The target is a DUF4262 domain-containing protein, possibly a single domain of it.

Target sequence: MRDIDDFLRRQDQIIDTTGWAVTHVLPTDDDPDTTAPFAYTVGLTAHDYPELIAAGLPPEVAHSLLNDLARRVYDKAERFAHGQSISDLIAGYDAVIIDGPPTDELLPAMAINRYGRDQIRLQQMVRPDQKGRFPWDNGYSFDPHAQPLIAQL

Starting minibinder sequence: MSEKKKFLEEIKEVAKGKDEEEVHEKIFDLTFEFVKKKAKVEDLEKAKERIKEIFEKLPGERLENVVLVILKIFISLRSYNQ

Backbone model:
Amino acid sequence: MRDIDDFLRRQDQIIDTTGWAVTHVLPTDDDPDTTAPFAYTVGLTAHDYPELIAAGLPPEVAHSLLNDLARRVYDKAERFAHGQSISDLIAGYDAVIIDGPPTDELLPAMAINRYGRDQIRLQQMVRPDQKGRFPWDNGYSFDPHAQPLIAQL
Amino acid sequence: MSEKKKFLEEIKEVAKGKDEEEVHEKIFDLTFEFVKKKAKVEDLEKAKERIKEIFEKLPGERLENVVLVILKIFISLRSYNQ
Repeated sequence: MRDIDDFLRRQDQIIDTTGWAVTHVLPTDDDPDTTAPFAYTVGLTAHDYPELIAAGLPPEVAHSLLNDLARRVYDKAERFAHGQSISDLIAGYDAVIIDGPPTDELLPAMAINRYGRDQIRLQQMVRPDQKGRFPWDNGYSFDPHAQPLIAQL
Repeated sequence: MSEKKKFLEEIKEVAKGKDEEEVHEKIFDLTFEFVKKKAKVEDLEKAKERIKEIFEKLPGERLENVVLVILKIFISLRSYNQ
């Protein structure tokens, strides 16, 4: 059962209290088997910052990592540049931030609904493979569909 | 071809229409019927009203893009409780 008004009200409360909320999008039975789950923030746009997005991660992992990054942006006024490597987010690995627009695969629908598409920019936290390689590196071992990207680096 | 893919292809064809008001009405009806079929919403009139509001709230957007927003909200969205 879907009660969108309750969801929106709860999201508003979290955003008002914390500054952002994390929204999760999971594949449905109608989606191709290769469809990646993703998660994104809603609220950072109101503070002149892109919403943060992560794809291809278990929901609980994406939730923890996006909240960590959002806290750095919102509470500590940290800003990430396109192509920036972050070494203290994922234990044992670097992550990379990329800037890009919403795509059909990575569509932050709740942020678009709240702010209008013209106001939405995204920063994606890109995770590496088991050997620390990224999708743009030679030898990247994961299926490209497992972590769709909003841009090329 | 999945039901979602067939639906989106139909939306693309209807969006090519020349009569903006007729196109808007057809796309609204198709989208509501698809959501009704797939989302198992608790209150159909409330859902219909919400879909109408989304189309009205995003007036500069291409209708195809508004449809994608609606599907993500009603069908794919998950709340992760914190």

Every structure and binding change here was computed rather than measured, and reflects how a prediction model judged each variant's interface.

## Mutant 1: I54V and E61V

I54V shortened a side chain in the binder's third helix, and E61V removed a negative charge from the following loop. The model could not place the starting design reliably, so neither residue had known contacts.

The mutant was predicted to bind more weakly. It could not be placed either, leaving no contacts to explain the loss, and the starting design remained the running best.

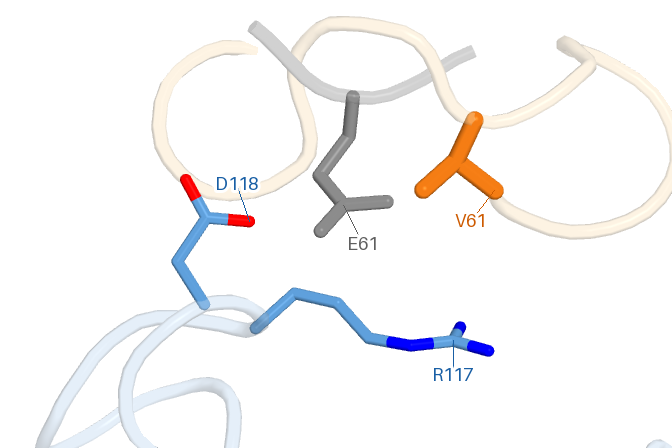
E61V near target R117 and D118, with the old side chain in gray, the new one in orange and target residues in blue. Each close-up shows one of several predicted models, with close polar atoms joined by dashes; the text goes by what most predictions agree on, which may be fewer bonds.

## Mutant 2: L77I

L77I moved a side-chain branch closer to the backbone in the binder's fourth helix. What L77 touched was unknown.

This edit was expected to help, and it was carried forward. The binder now had a defined position, with I77 resting against target F7, T23 and M110. Since leucine and isoleucine are equally large, the likely cause was a better fit of shape to this mostly hydrophobic patch.

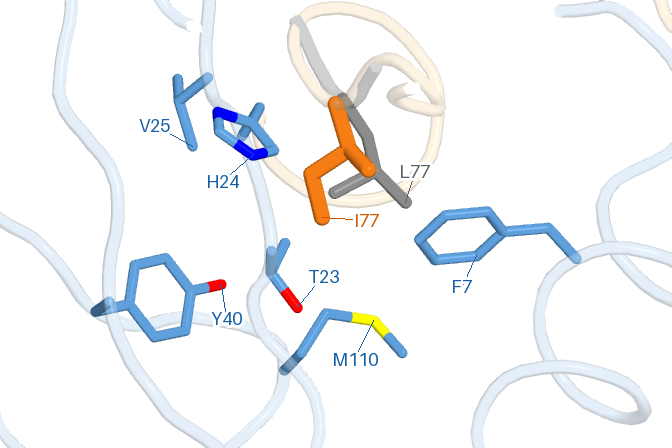
L77I with target F7, T23, H24, V25, Y40 and M110.

## Mutant 3: E61D and S76A

E61D shortened a binder loop residue that lay against target R117. S76A removed a hydroxyl in the fourth helix, where S76 formed a backbone-to-backbone hydrogen bond with target L26.

The result was a large predicted loss, and both edits were dropped. No reliable binding mode remained. Aspartate may have been too short to reach R117, while alanine could in principle keep a backbone bond, but the two effects were not separated.

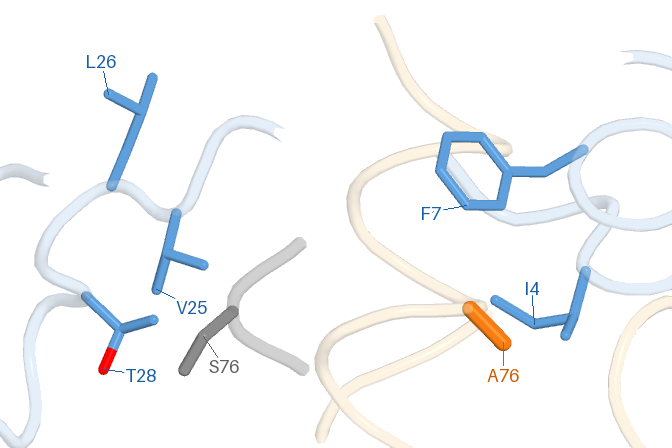
S76A, laid onto the earlier design's pose, with target I4, F7, V25, L26 and T28.

## Mutant 4: I75L

I75L changed the branching of a residue in the binder's fourth helix that leaned on target loop residue T28.

The mutant outperformed the running best in silico and replaced it. L75 only grazed target R2 and T28, so the contacts did not explain the gain. Leucine's greater preference for helices may have contributed.

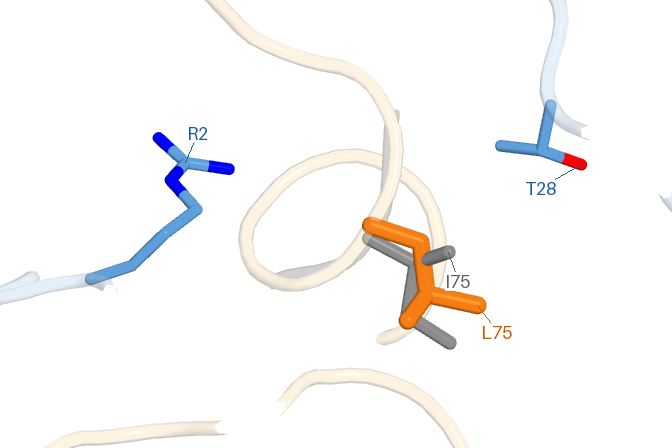
I75L beside target R2 and T28.

## Mutant 5: K4R and L68K

K4R altered a residue in the binder's first helix that touched target D30 and formed a salt bridge with D31. L68K put a charge in the fourth helix, where leucine had only brushed target D104 and L107.

Together they were predicted to tighten binding, and both were kept. Binder R4 hydrogen-bonded to target T28, and K68 formed a salt bridge with target D104. Elsewhere, binder I73 gained contact with target A109, and backbone bonds to target R2 gave way to one between binder F74 and target M1. Lysine plausibly suited the acidic D104 better than leucine, though neither edit was tested alone.

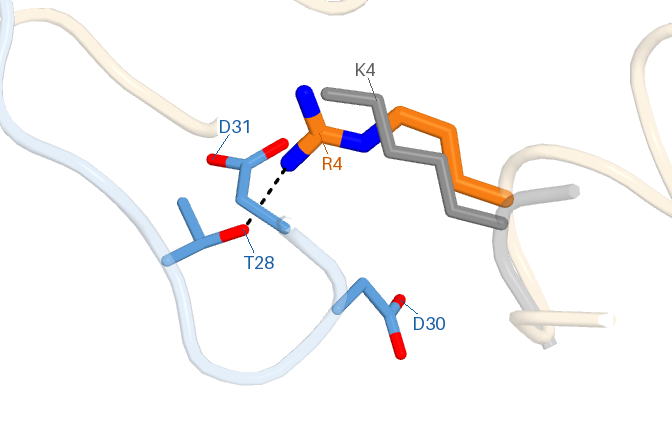
K4R with target T28, D30 and D31.

## Mutant 6: R50M, I54A, N65H and V69E

R50M and I54A changed the binder's third helix, where R50 touched target I4 and formed a salt bridge with D5, and I54 skimmed N113. N65H and V69E changed the fourth, where N65 was just within reach of target R117 and V69 nestled against A109 and I112.

This was expected to be a much weaker binder, and it was discarded. The model could no longer settle on a complex. Placing a charge against nonpolar A109 and I112 was a plausible cause, as was losing the salt bridge.

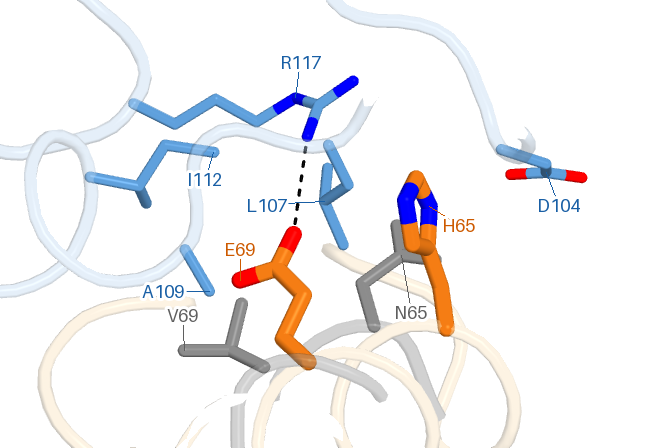
V69E and N65H with target D104, L107, A109, I112 and R117.

## Mutant 7: R4N, V41N, I73V and S76W

R4N replaced the binder's hydrogen-bond partner for target T28, and V41N changed a loop residue lightly touching target M1 and R2. I73V trimmed a side chain seated on target A109, M110 and N113. S76W added bulk where the binder's backbone bonded to target L26.

Predicted binding fell sharply, so the running best stood. The mutant had no dependable placement. Tryptophan may have crowded a close backbone approach, but any of the edits could have contributed.

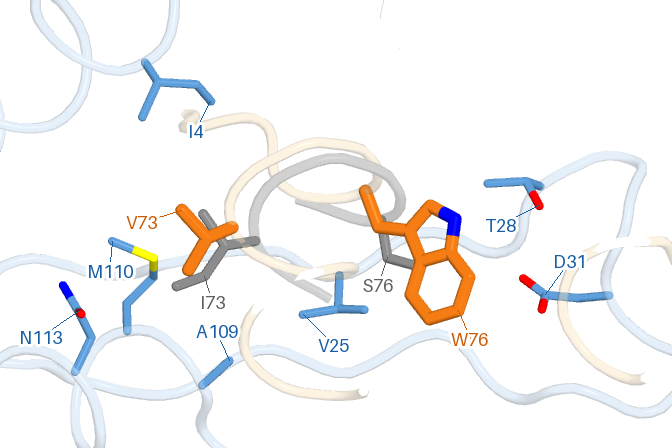
I73V and S76W with target I4, V25, T28, D31, A109, M110 and N113.

## Mutant 8: E3K, L75M, S76D and R78W

E3K reversed a charge in the binder's first helix that sat near the like-charged target D30. L75M, S76D and R78W fell in the fourth helix. There, L75 grazed target T28, the S76 backbone bonded to L26, and R78 touched L26 while bonding backbone to backbone with H24.

The mutant underperformed badly in silico, and no edit was retained. Its position on the target became uncertain. Any relief of repulsion at D30 was perhaps outweighed by added charge and bulk beside the target's strand.

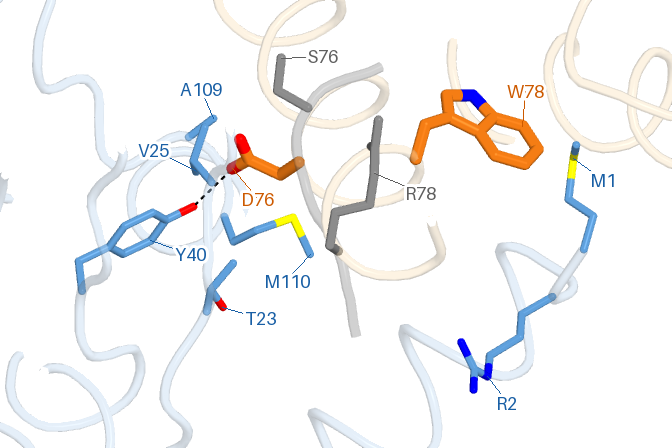
S76D and R78W with target M1, R2, T23, V25, Y40, A109 and M110.

## Mutant 9: V69A

V69A removed two methyl groups from the binder residue lying against target A109 and I112.

This lone edit was expected to hurt greatly and was rejected. The model lost its defined binding mode, suggesting that valine filled an important space against the target's helix. The same dependence could account for mutant 6, which carried V69E.

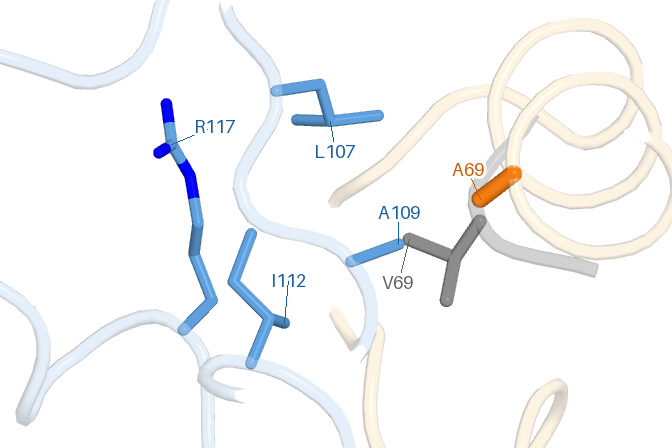
V69A among target L107, A109, I112 and R117.

## Mutant 10: A39F, R50H, N65Y and R78V

A39F enlarged a residue in the binder's second helix that had no consistent target contact. R50H replaced the arginine touching target I4 and paired with D5. N65Y added a ring where asparagine scarcely reached target R117. R78V shortened the residue that touched target L26 and bonded to the H24 backbone.

The combination gave a predicted gain and became the running best. Binder Y65 spread across target L107, I112 and R117, H50 kept the I4 contact and hydrogen-bonded to D5, and F39 and V78 brushed M1.

The binder also shifted. Its L75 met target V25, I77 reached I4, and S79 bonded to the L26 backbone, while E42 lost its hold on R2. Tyrosine's broad ring may have helped, but no edit could be credited individually.

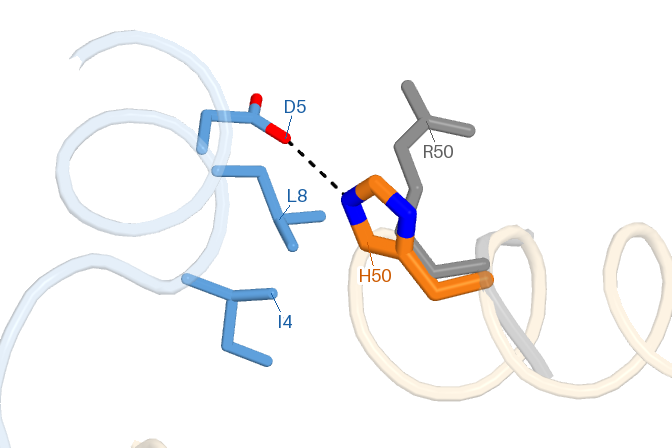
R50H with target I4, D5 and L8.

## Mutant 11: I73V

I73V, this time alone, removed one methyl group from the binder residue resting on target A109, M110 and N113.

The mutant was predicted to bind more weakly and was set aside. V73 kept A109 and M110 but lost N113, and new contacts between binder K38 and target T28 evidently did not compensate. Isoleucine's extra reach seemed to matter on this helix.

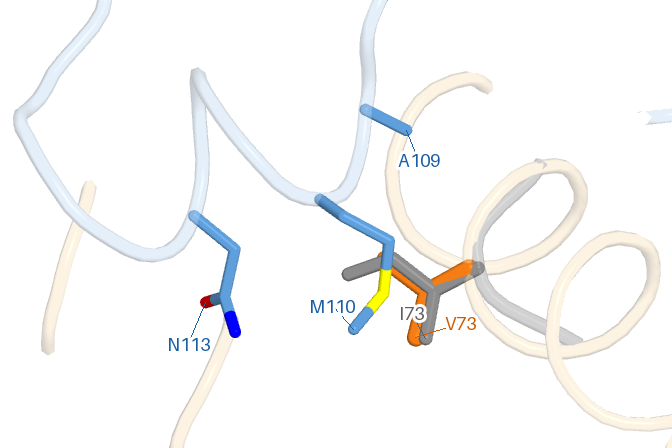
I73V against target A109, M110 and N113.

## Mutant 12: L58I

L58I rearranged a binder loop side chain that pressed against target I112.

A predicted loss followed, so L58 stayed. I58 made only glancing contact with target I112 and N113. The same swap had been favorable at binder position 77, but here branching near the backbone probably drew the side chain away from its partner.

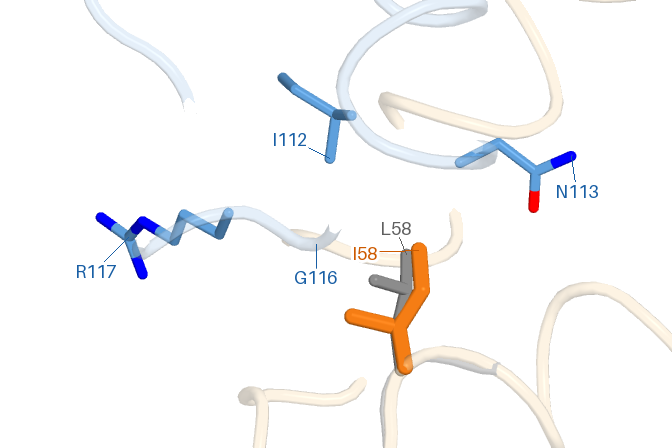
L58I with target I112, N113, G116 and R117.

## Mutant 13: K46E and S76A

K46E reversed a charge in the binder's third helix that formed a salt bridge with target D5. S76A changed a residue that, in the shifted binder, lightly touched target F7, T23, H24, V25, Y40 and M110.

This was expected to be a stronger binder, and both edits were adopted. Despite the like charge of target D5, binder E46 lay against D3, I4 and D5 and hydrogen-bonded to the backbone of the last two. These residues begin a target helix, where exposed backbone NH groups can welcome a carboxylate, so E46 may have capped it.

Binder A76 kept only light contacts. Binder K40 and E42 gained backbone bonds to target M1, while S2 and R4 lost contacts with D30. Alanine's acceptance here cast suspicion on E61D in mutant 3, although the pose had changed since then.

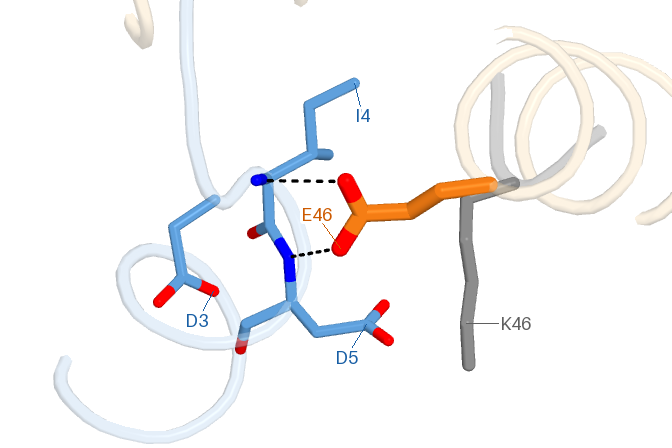
K46E with target D3, I4 and D5.

## Mutant 14: Y65R and I73V

Y65R replaced the binder ring lying on target I112 and R117. I73V again shortened the residue touching target A109, M110 and N113.

The pair was predicted to bind far more weakly and was not kept. No trustworthy complex emerged. I73V alone had caused a smaller predicted loss in an earlier design, so arginine probably added to it by removing the ring and bringing positive charge near target R117.

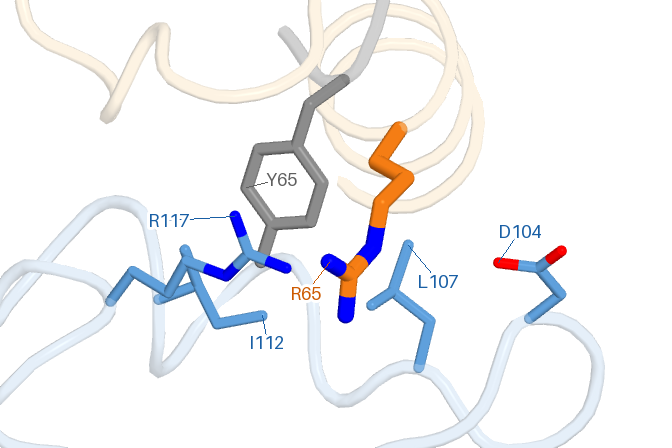
Y65R, laid onto the earlier design's pose, with target D104, L107, I112 and R117.

## Mutant 15: E42K, V69E, I77T and Y80K

E42K changed a binder loop residue that bonded to the backbone of target M1 and touched R2. V69E charged the contact with target A109. I77T made the residue against target M1, I4 and F7 smaller and more polar. Y80K removed a ring that touched target F7 and hydrogen-bonded to R10.

The mutant fell far behind the running best in silico and was abandoned. It could not be placed with any certainty, probably because several hydrophobic contacts were disrupted at once and lysines were introduced near target arginines.

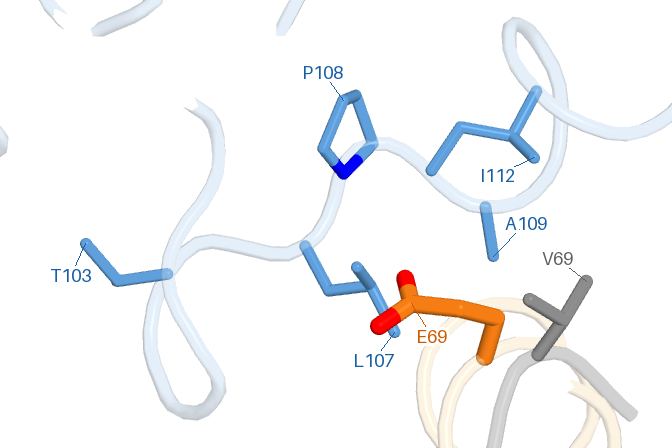
V69E, laid onto the earlier design's pose, with target T103, L107, P108, A109 and I112.

## Mutant 16: V69A and S79Q

V69A again shrank the binder's contact with target A109. S79Q lengthened a fourth-helix residue that touched target L26 and hydrogen-bonded to its backbone.

These edits were expected to hurt severely, and the running best was unchanged. The binding mode was again unresolved. V69A alone had done the same earlier, so little could be concluded about glutamine.

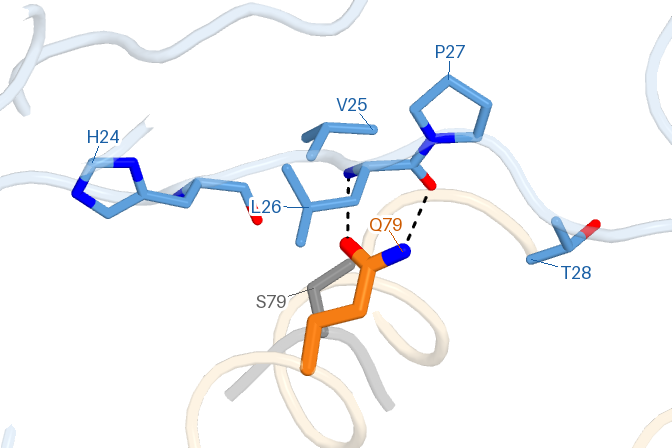
S79Q with target H24, V25, L26, P27 and T28.

## What the target wants

The overall best was mutant 13, which had a confidently modelled interface and was predicted to bind far more tightly than the start. It carried K4R, A39F, K46E, R50H, N65Y, L68K, I75L, S76A, L77I and R78V.

Final sequence: MSERKKFLEEIKEVAKGKDEEEVHEKIFDLTFEFVKKKFKVEDLEEAKEHIKEIFEKLPGERLEYVVKVILKIFLAIVSYNQ

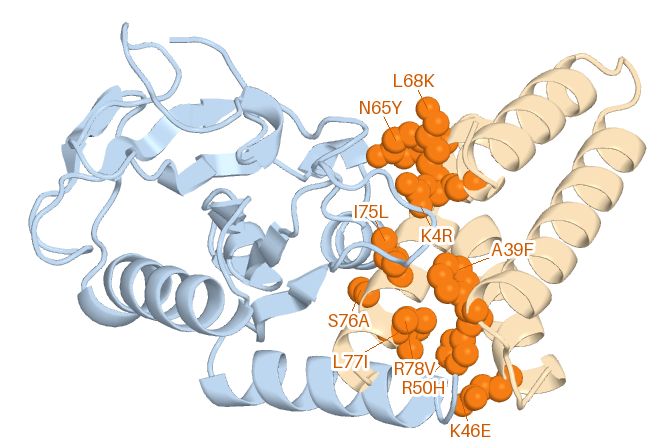
The whole final complex, with the target in pale blue, the binder in pale orange and side chains that differ from the start as orange spheres.

The predictions favored closely fitted hydrophobic side chains, mostly on the binder's fourth helix. Binder I77, supported by F74, V78 and Y80, covered the patch formed by target M1, I4 and F7, while L75 met target V25. Binder L58, Y65, V69 and I73 covered the target helix spanning A109 to N113. Single edits gave the clearest preferences: isoleucine at 73 and 77, leucine at 58 and 75, and valine over alanine at 69.

Around this core, the predictions favored polar partners, though the evidence came from combined edits and modelled contacts. Binder E46 bonded to the start of the target's first helix, H50 to target D5, and S79 to the backbone of target L26. Binder R4, K38, E61 and K68 formed salt bridges with target D31, D30, R117 and D104, respectively.

The predictions argued most clearly against shrinking binder positions 69 and 73 or changing the branching at 58. More tentatively, they disfavored charge at 69, arginine at 65, bulk or charge at 76, and loss of hydrophobic contact at 77 and 80.